Nanobody substitutions against a probable chorismate pyruvate-lyase

The starting design was a nanobody (VHH) that sat against its target, a probable chorismate pyruvate-lyase from Pseudomonadota, mainly through CDR2 and CDR3.

Target: MKIRSSPFPFRAAWLPKPPASGAYRHWLVDNGSLTQRLRKHCAAFSVERVRQRWARPLPDEAMLLRMRPHERALLREVSLCCDGVQVVFAHSVLPRNSLRGAWHNLGRLGAKPLGAALFAHPEVVRTPLAFRKILPRHALYARAVEHLTERPACLWARRSVFMLHNAPILVTEVFLPGVLE

Starting nanobody: QVQLQESGGGLVQAGGSLRLSCAASGRTSSIISMGWFRQAPGKEREFVAAVLWESGITYYADSVKGRFTISRDNAKNTVFLQMNSLKPEDTAVYYCAGLGEYTNTADEGKYNYWGKGTQVTVSS

Predicted starting complex, target first:
Amino acid sequence: MKIRSSPFPFRAAWLPKPPASGAYRHWLVDNGSLTQRLRKHCAAFSVERVRQRWARPLPDEAMLLRMRPHERALLREVSLCCDGVQVVFAHSVLPRNSLRGAWHNLGRLGAKPLGAALFAHPEVVRTPLAFRKILPRHALYARAVEHLTERPACLWARRSVFMLHNAPILVTEVFLPGVLE
Amino acid sequence: QVQLQESGGGLVQAGGSLRLSCAASGRTSSIISMGWFRQAPGKEREFVAAVLWESGITYYADSVKGRFTISRDNAKNTVFLQMNSLKPEDTAVYYCAGLGEYTNTADEGKYNYWGKGTQVTVSS
């Protein structure tokens, strides 16, 4: 008898559209620069809580980036804040070969928005946005809500791959309730 | 409401160097990135280089990589283009341009502010 459940039964597929996303939808589907939109939306936009580490990405991230299952990448996580309130948790996967190759110019990013630098590249190609509802058991949930006082029942995320000369970078953005205020 | 003024153009022998400057004045806080474009006689204007104002990250056209360096001085609202190993093919009017939004820096049509240009002539 064939086993019906996968090792990850709580994982939903990343979808081409974000069904039933309510007030989050107009943020999720906007193909423009999130940094630009947040700077216009917020009185004071900031990038905070920058964390970078060499680690294995999530299995579906590794598959999307065509990485071997145990291969490490630079994981960059930041809080995008609007007037001191977290509105987005950004989780980016930067493969070693991408940083050694076409994306080598990202070396001085520091606390500056990664997505803005990726959008700026003359030759960059971006994959279509994909969307997912993030439930509490998802690996990104705990990281996304780490500094929230109340834990939402669910969150919405979007992601895309920025490609430069076959060098991918994956950017995932988890929208927090503060973006709706 | 941003004015851009280029300087530093001129005549130079092949293999030589020039340094262009572009001073920005007015509402410079609206500038997200600064770039250089060039137009040779009878050709369309083409992207040369850009720098993001806040981060200092730079971008170059393939034709100038390794020879040209863009840099900025935020205190003086000035961007520079150091052009080394110049070739006759680099002969053009060079334009400084300012981009007021986060987008592809080679997208000429998105630039809001333009200088009047400065002539660079490279003789063989």

In CDR2, Leu52, Glu54, Ile57 and Tyr59 lay against the target's Asn105 and its stretch from Lys112 to Pro122. In CDR3, Tyr102 met the target helix carrying Gln36 and Arg39, while Asn104 and Thr105 paired backbone to backbone with the target's Phe119 and Ala120. Numbering is sequential along each chain, not by an antibody scheme. All structures and binding outcomes were computed, and none was measured.

With I57F and G100V in place, predicted binding was stronger than for the starting design. The binder's Ile57 had touched only the target's Asn105, whereas Phe57 also reached Leu109 and Ala117, nonpolar partners suited to a ring. In CDR3, Val100 gained a backbone hydrogen bond to the target's Gln36. Neither substitution could be credited alone, and both entered the baseline, the best design so far.

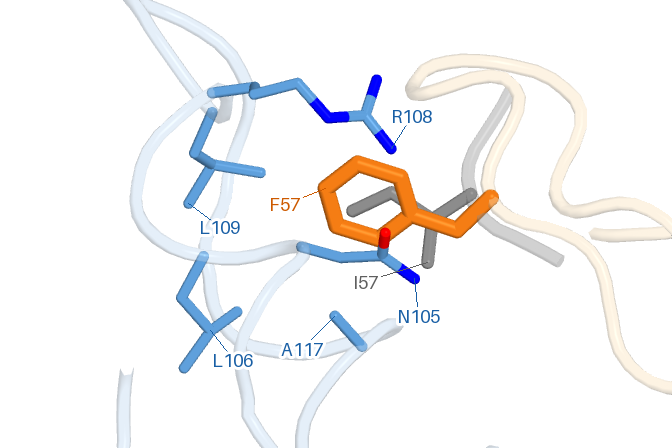
I57F near the target's Asn105, Leu109 and Ala117, with the old side chain gray, the new one orange and target residues blue. Throughout, dashed lines are the polar contacts of just the one model drawn; the text counts only contacts that most of the models share.

The S55D mutant was predicted to bind more loosely than the baseline. In CDR2, Ser55 had only grazed the target's Leu109 and Lys112. Asp55 formed a salt bridge with Arg39, made a backbone hydrogen bond to Lys112 and touched Pro113, but the binder's Leu52 lost the target's Ala117 and Phe57 lost Asn105. The new bonds may not have repaid the cost of stripping water from a carboxylate.

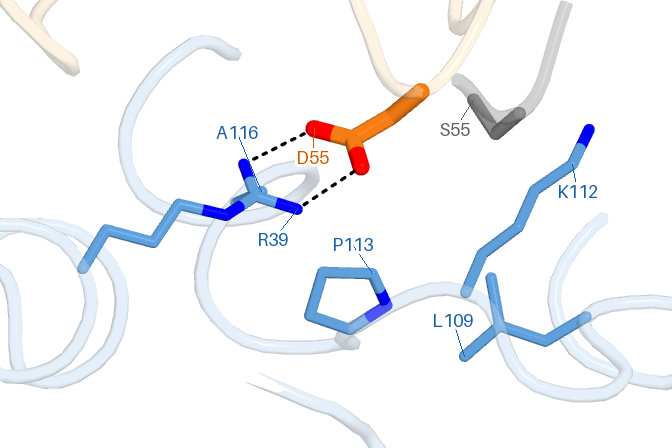
S55D beside the target's Arg39, Leu109, Lys112 and Pro113.

Benchmarked against the baseline, the mutant with I32T and Y102F ranked lower for predicted binding. In CDR1, Ile32 had brushed the target's Ala116, and Thr32 made no lasting contact. Phe102 kept much of the tyrosine's packing and added the target's Arg39, but lost Ser33, Gly115 and the backbone hydrogen bond to Gln36. The missing hydroxyl may have shifted the ring, though either substitution could have been responsible.

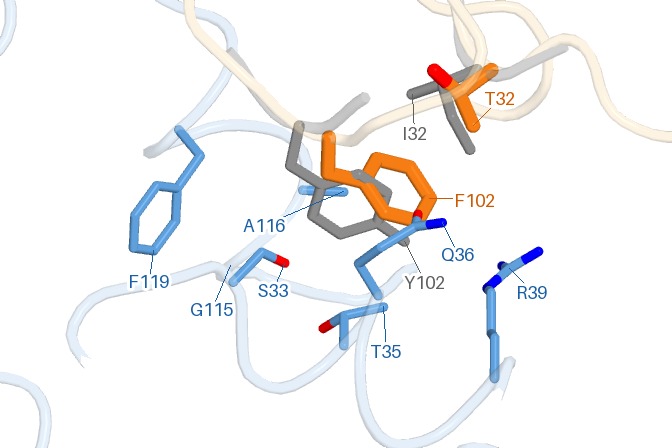
Y102F and I32T with the target's Ser33, Gln36, Arg39 and Ala116.

The S55F mutant's computed affinity was far higher than the baseline's. Where the binder's serine had hardly reached the target, Phe55 lay against Leu109, Lys112, Pro113, Ala116 and Ala117. These residues, counting the lysine's hydrocarbon stem, offered a largely nonpolar surface, and covering it probably drove the gain. The binder's Leu52 gave up those alanines, while framework Lys65 gained a salt bridge to the target's Glu123. S55F joined the baseline.

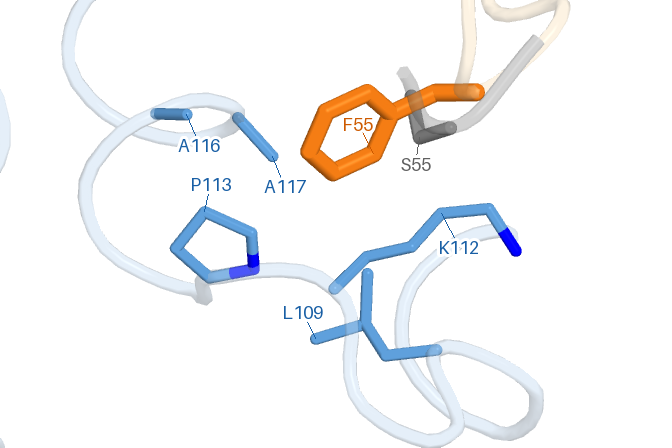
S55F among the target's Leu109, Lys112, Pro113, Ala116 and Ala117.

Following N104R, the target was expected to be bound far worse than by the baseline. Like the asparagine, the binder's Arg104 bonded to the backbone of the target's Phe119 and rested on Pro122, and it also reached Val124. Elsewhere, the Lys65 salt bridge disappeared and the binder's Tyr102 left the target's Arg39. A long, charged side chain may have fitted poorly here, but the contacts did not explain so large a drop.

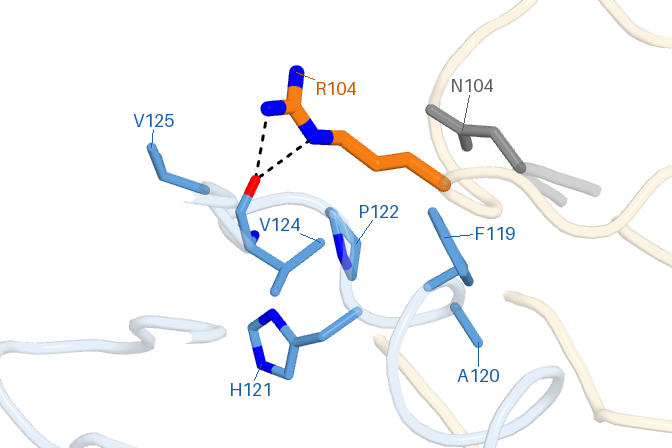
N104R near the target's Phe119, Pro122 and Val124.

The mutant with Y102E and N104W engaged the target far less strongly than the baseline in the predictions. It had no reliable placement, so its contacts could not be read. Glu102 removed the ring that had lain against the target's Gln36, Arg39 and Ala116, and Trp104 put great bulk beside the backbone pairing with Phe119. Either could have unsettled CDR3.

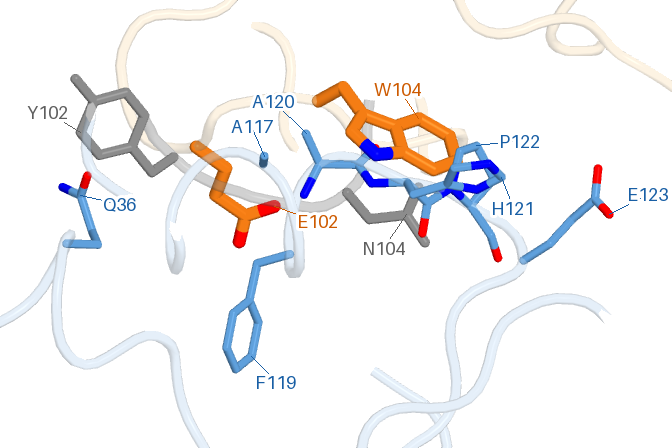
Y102E and N104W laid onto the earlier design's pose, near the target's Gln36, Phe119 and Pro122.

With Y59F, Y102R, T103H and A106S together, modelled binding was far weaker than the baseline's, and the complex was uncertain. The binder's Tyr59 and Ala106 had both rested on the target's Pro122, while Thr103 had skimmed Phe119 and Ala120. Arg102 might have been repelled by the target's Arg39, but no single cause could be separated.

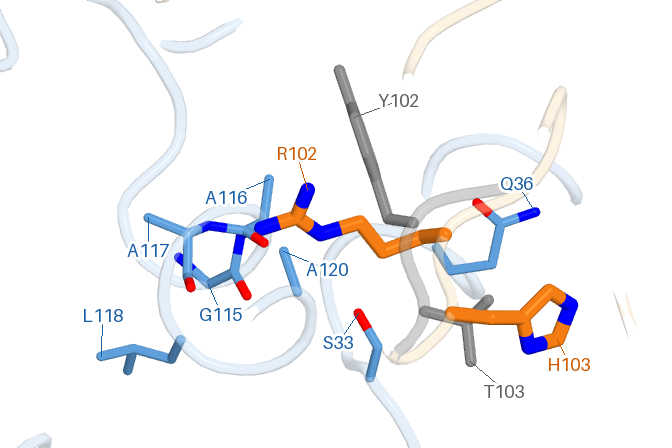
Y102R and T103H laid onto the earlier design's pose, near the target's Gln36, Ala116 and Ala120.

The mutant combining I32T, F55N, F57R and Y59F was predicted to bind far more loosely than the baseline, with no dependable pose. The binder's Ile32 had been marginal, and position 59 kept a ring. The likelier cause was trading both phenylalanines over the target's Leu109 and Ala117 for polar or charged side chains.

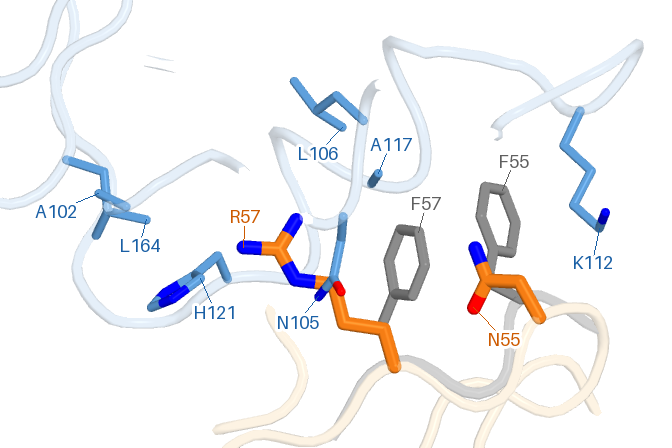
F55N and F57R laid onto the earlier design's pose, near the target's Asn105, Lys112 and Ala117.

Against the baseline, the mutant with S33A, W53L, E101D and T103V ranked higher for predicted binding. In CDR3, Glu101 had simply leaned on the target's Gln36. The shorter Asp101 kept that contact, hydrogen-bonded to Gln36 and formed a salt bridge with Lys40, although the binder's Tyr102 lost its packing on Thr35 and Gln36. Binder positions 33 and 53 had no stable contact before or after, and 103 stayed peripheral. A better-placed carboxylate was a plausible explanation, but it was not tested alone. All four substitutions were carried forward.

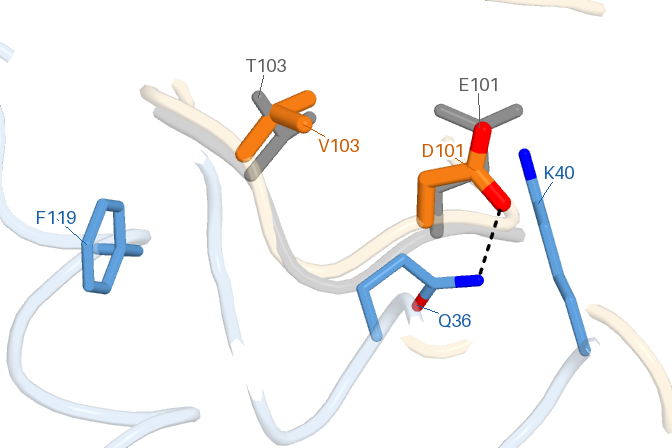
E101D and T103V with the target's Gln36, Lys40 and Phe119.

For the mutant with F55K, F57L, V103I and N104L, computed affinity was far lower than the baseline's, and no binding mode could be trusted. Both binder rings on the target's Leu109 and Ala117 were gone, and Lys55 brought positive charge toward the target's Lys112. Leu104 also replaced the asparagine at Phe119 and Pro122, so the loss could have had several sources.

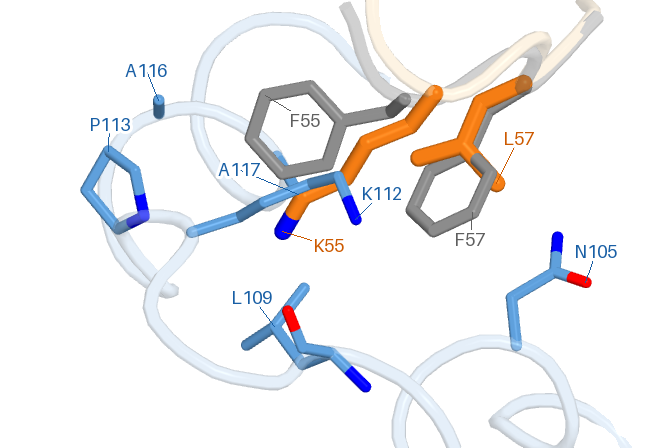
F55K and F57L laid onto the earlier design's pose, near the target's Leu109, Lys112 and Ala117.

Following V100R and G109S, the target was expected to be bound about as well as by the baseline. The binder's Val100 by then only skirted the target's Gln36 and Arg39, and Arg100 only skirted Arg39. Binder position 109 had no lasting contact as either residue. Both sites apparently lay too far out for these substitutions to matter, and the baseline was kept.

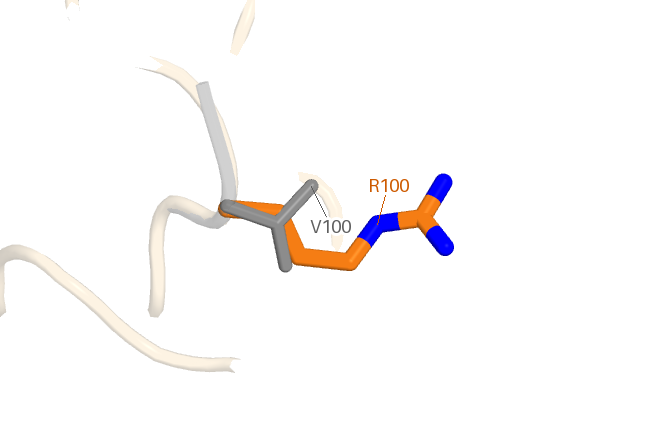
V100R, with no target residue close enough to be drawn.

The Y102S mutant engaged the target less strongly than the baseline in the model. Ser102 kept the backbone hydrogen bond to the target's Gln36 and added another bond to it, and the binder's Glu54 gained a salt bridge with Arg39. However, the tyrosine's packing on Arg39 and Ala116 was lost, which suggested that it was worth more than the added polar contacts.

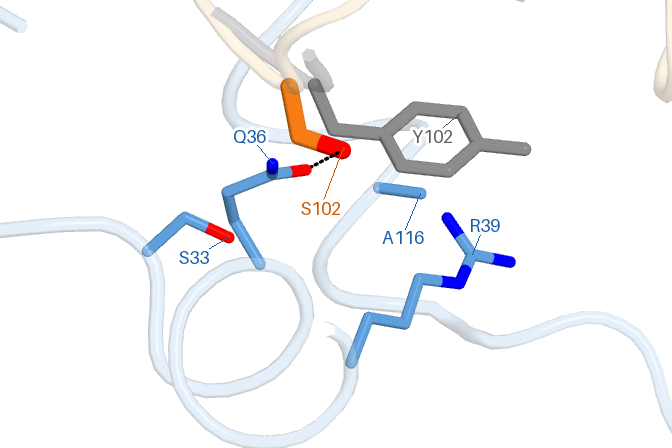
Y102S near the target's Gln36, Arg39 and Ala116.

With F55W in place, predicted binding was far weaker than the baseline's. Trp55 still met the target's Lys112, Pro113 and Ala116, but missed Leu109 and Ala117. The larger ring system probably could not settle where phenylalanine had, so being aromatic was not enough.

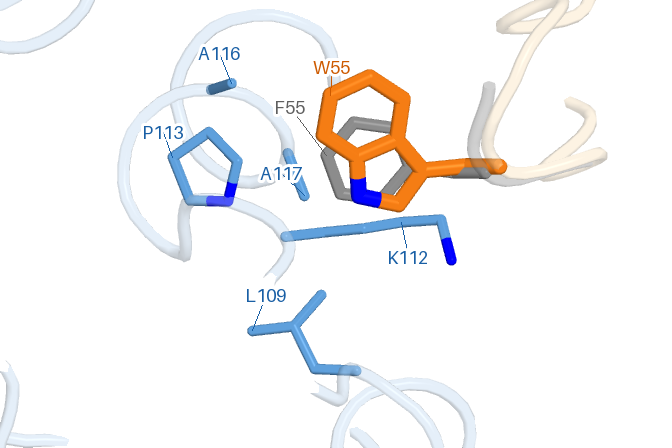
F55W among the target's Leu109, Lys112, Pro113, Ala116 and Ala117.

The mutant with F57W and Y102H was predicted to bind far more loosely than the baseline. Trp57 kept the phenylalanine's partners and added the target's Leu106. His102 left Arg39 but gained packing and hydrogen bonds, including bonds to the target's Ser33 and Ala116 backbone. Meanwhile, the binder's Phe55 lost Pro113 and Ala116. Tryptophan may have crowded that neighboring ring, though the histidine could not be excluded as a cause.

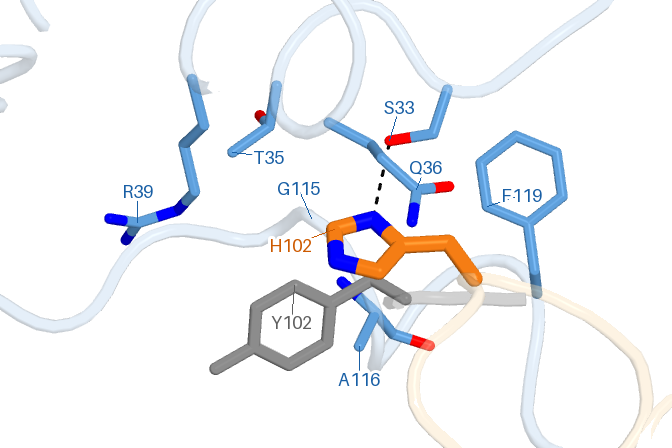
Y102H near the target's Ser33, Gln36, Arg39 and Ala116.

Benchmarked against the baseline, F57L ranked far lower for predicted binding. Leu57 held only the target's Asn105, losing Leu109 and Ala117 and so resembling the original isoleucine. This isolated substitution suggested that the position needed the ring's reach as well as its nonpolar character.

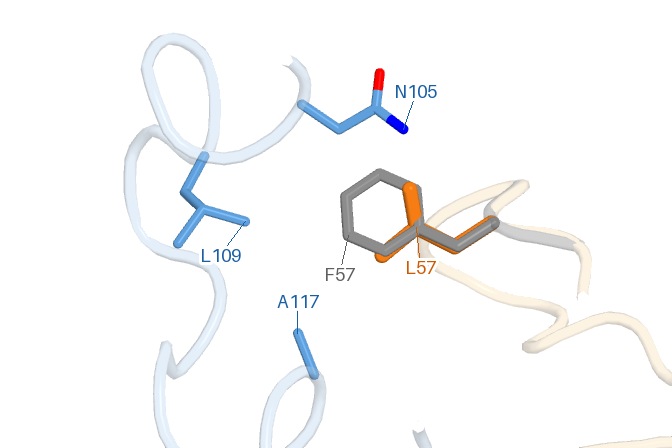
F57L beside the target's Asn105, Leu109 and Ala117.

For the mutant with L52I, F57G, V100Y and Y102W, computed affinity was far lower than the baseline's, and its placement was unresolved. Gly57 removed the side chain that had reached the target's Leu109 and Ala117, a likely cost given F57L. Ile52 altered the branching at the target's Ala120, and Tyr100 and Trp102 added bulk near Gln36 and Arg39, with effects that could not be separated.

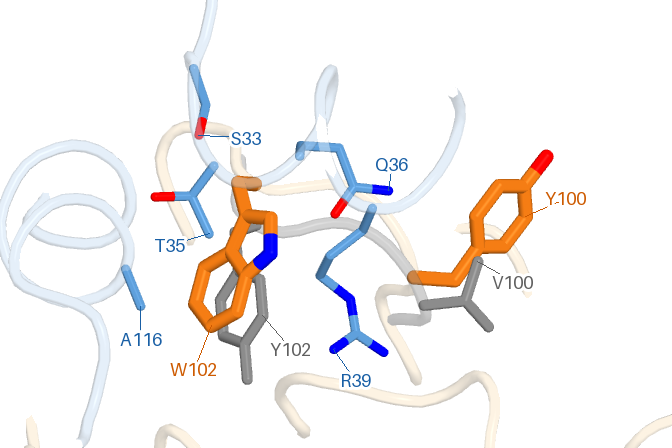
Y102W and V100Y laid onto the earlier design's pose, near the target's Gln36, Arg39 and Ala116.

The best design overall carried S33A, W53L, S55F, I57F, G100V, E101D and T103V. It was predicted to bind far better than the starting design, with a confidently modelled interface.

Final nanobody: QVQLQESGGGLVQAGGSLRLSCAASGRTSSIIAMGWFRQAPGKEREFVAAVLLEFGFTYYADSVKGRFTISRDNAKNTVFLQMNSLKPEDTAVYYCAGLVDYVNTADEGKYNYWGKGTQVTVSS

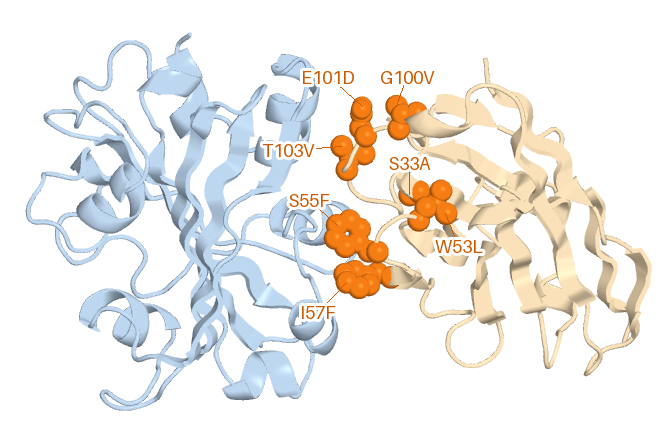
The whole final complex, with the target pale blue, the binder pale orange and side chains that differ from the start as orange spheres.

Above all, the predictions favored phenylalanines at binder positions 55 and 57, together covering the target's Leu109 and Ala117, with Phe55 extending over Lys112, Pro113 and Ala116. At the target's Gln36 helix, they favored Tyr102 against Arg39 and, less certainly, a short acidic residue at 101 facing Lys40. The binder's Asn104 and Thr105 supplied backbone pairing with the target's Phe119 and Ala120, while Leu52, Tyr59 and Ala106 packed around Ala120 and Pro122, although only Asn104 among these was varied alone.

The predictions argued against aspartate or tryptophan at binder position 55, leucine at 57, serine at 102 and arginine at 104, and no mutant that replaced Tyr102 improved. Extra hydrogen bonds or salt bridges did not make up for lost ring packing in these models, which favored side chains sized to fit the target's nonpolar surface.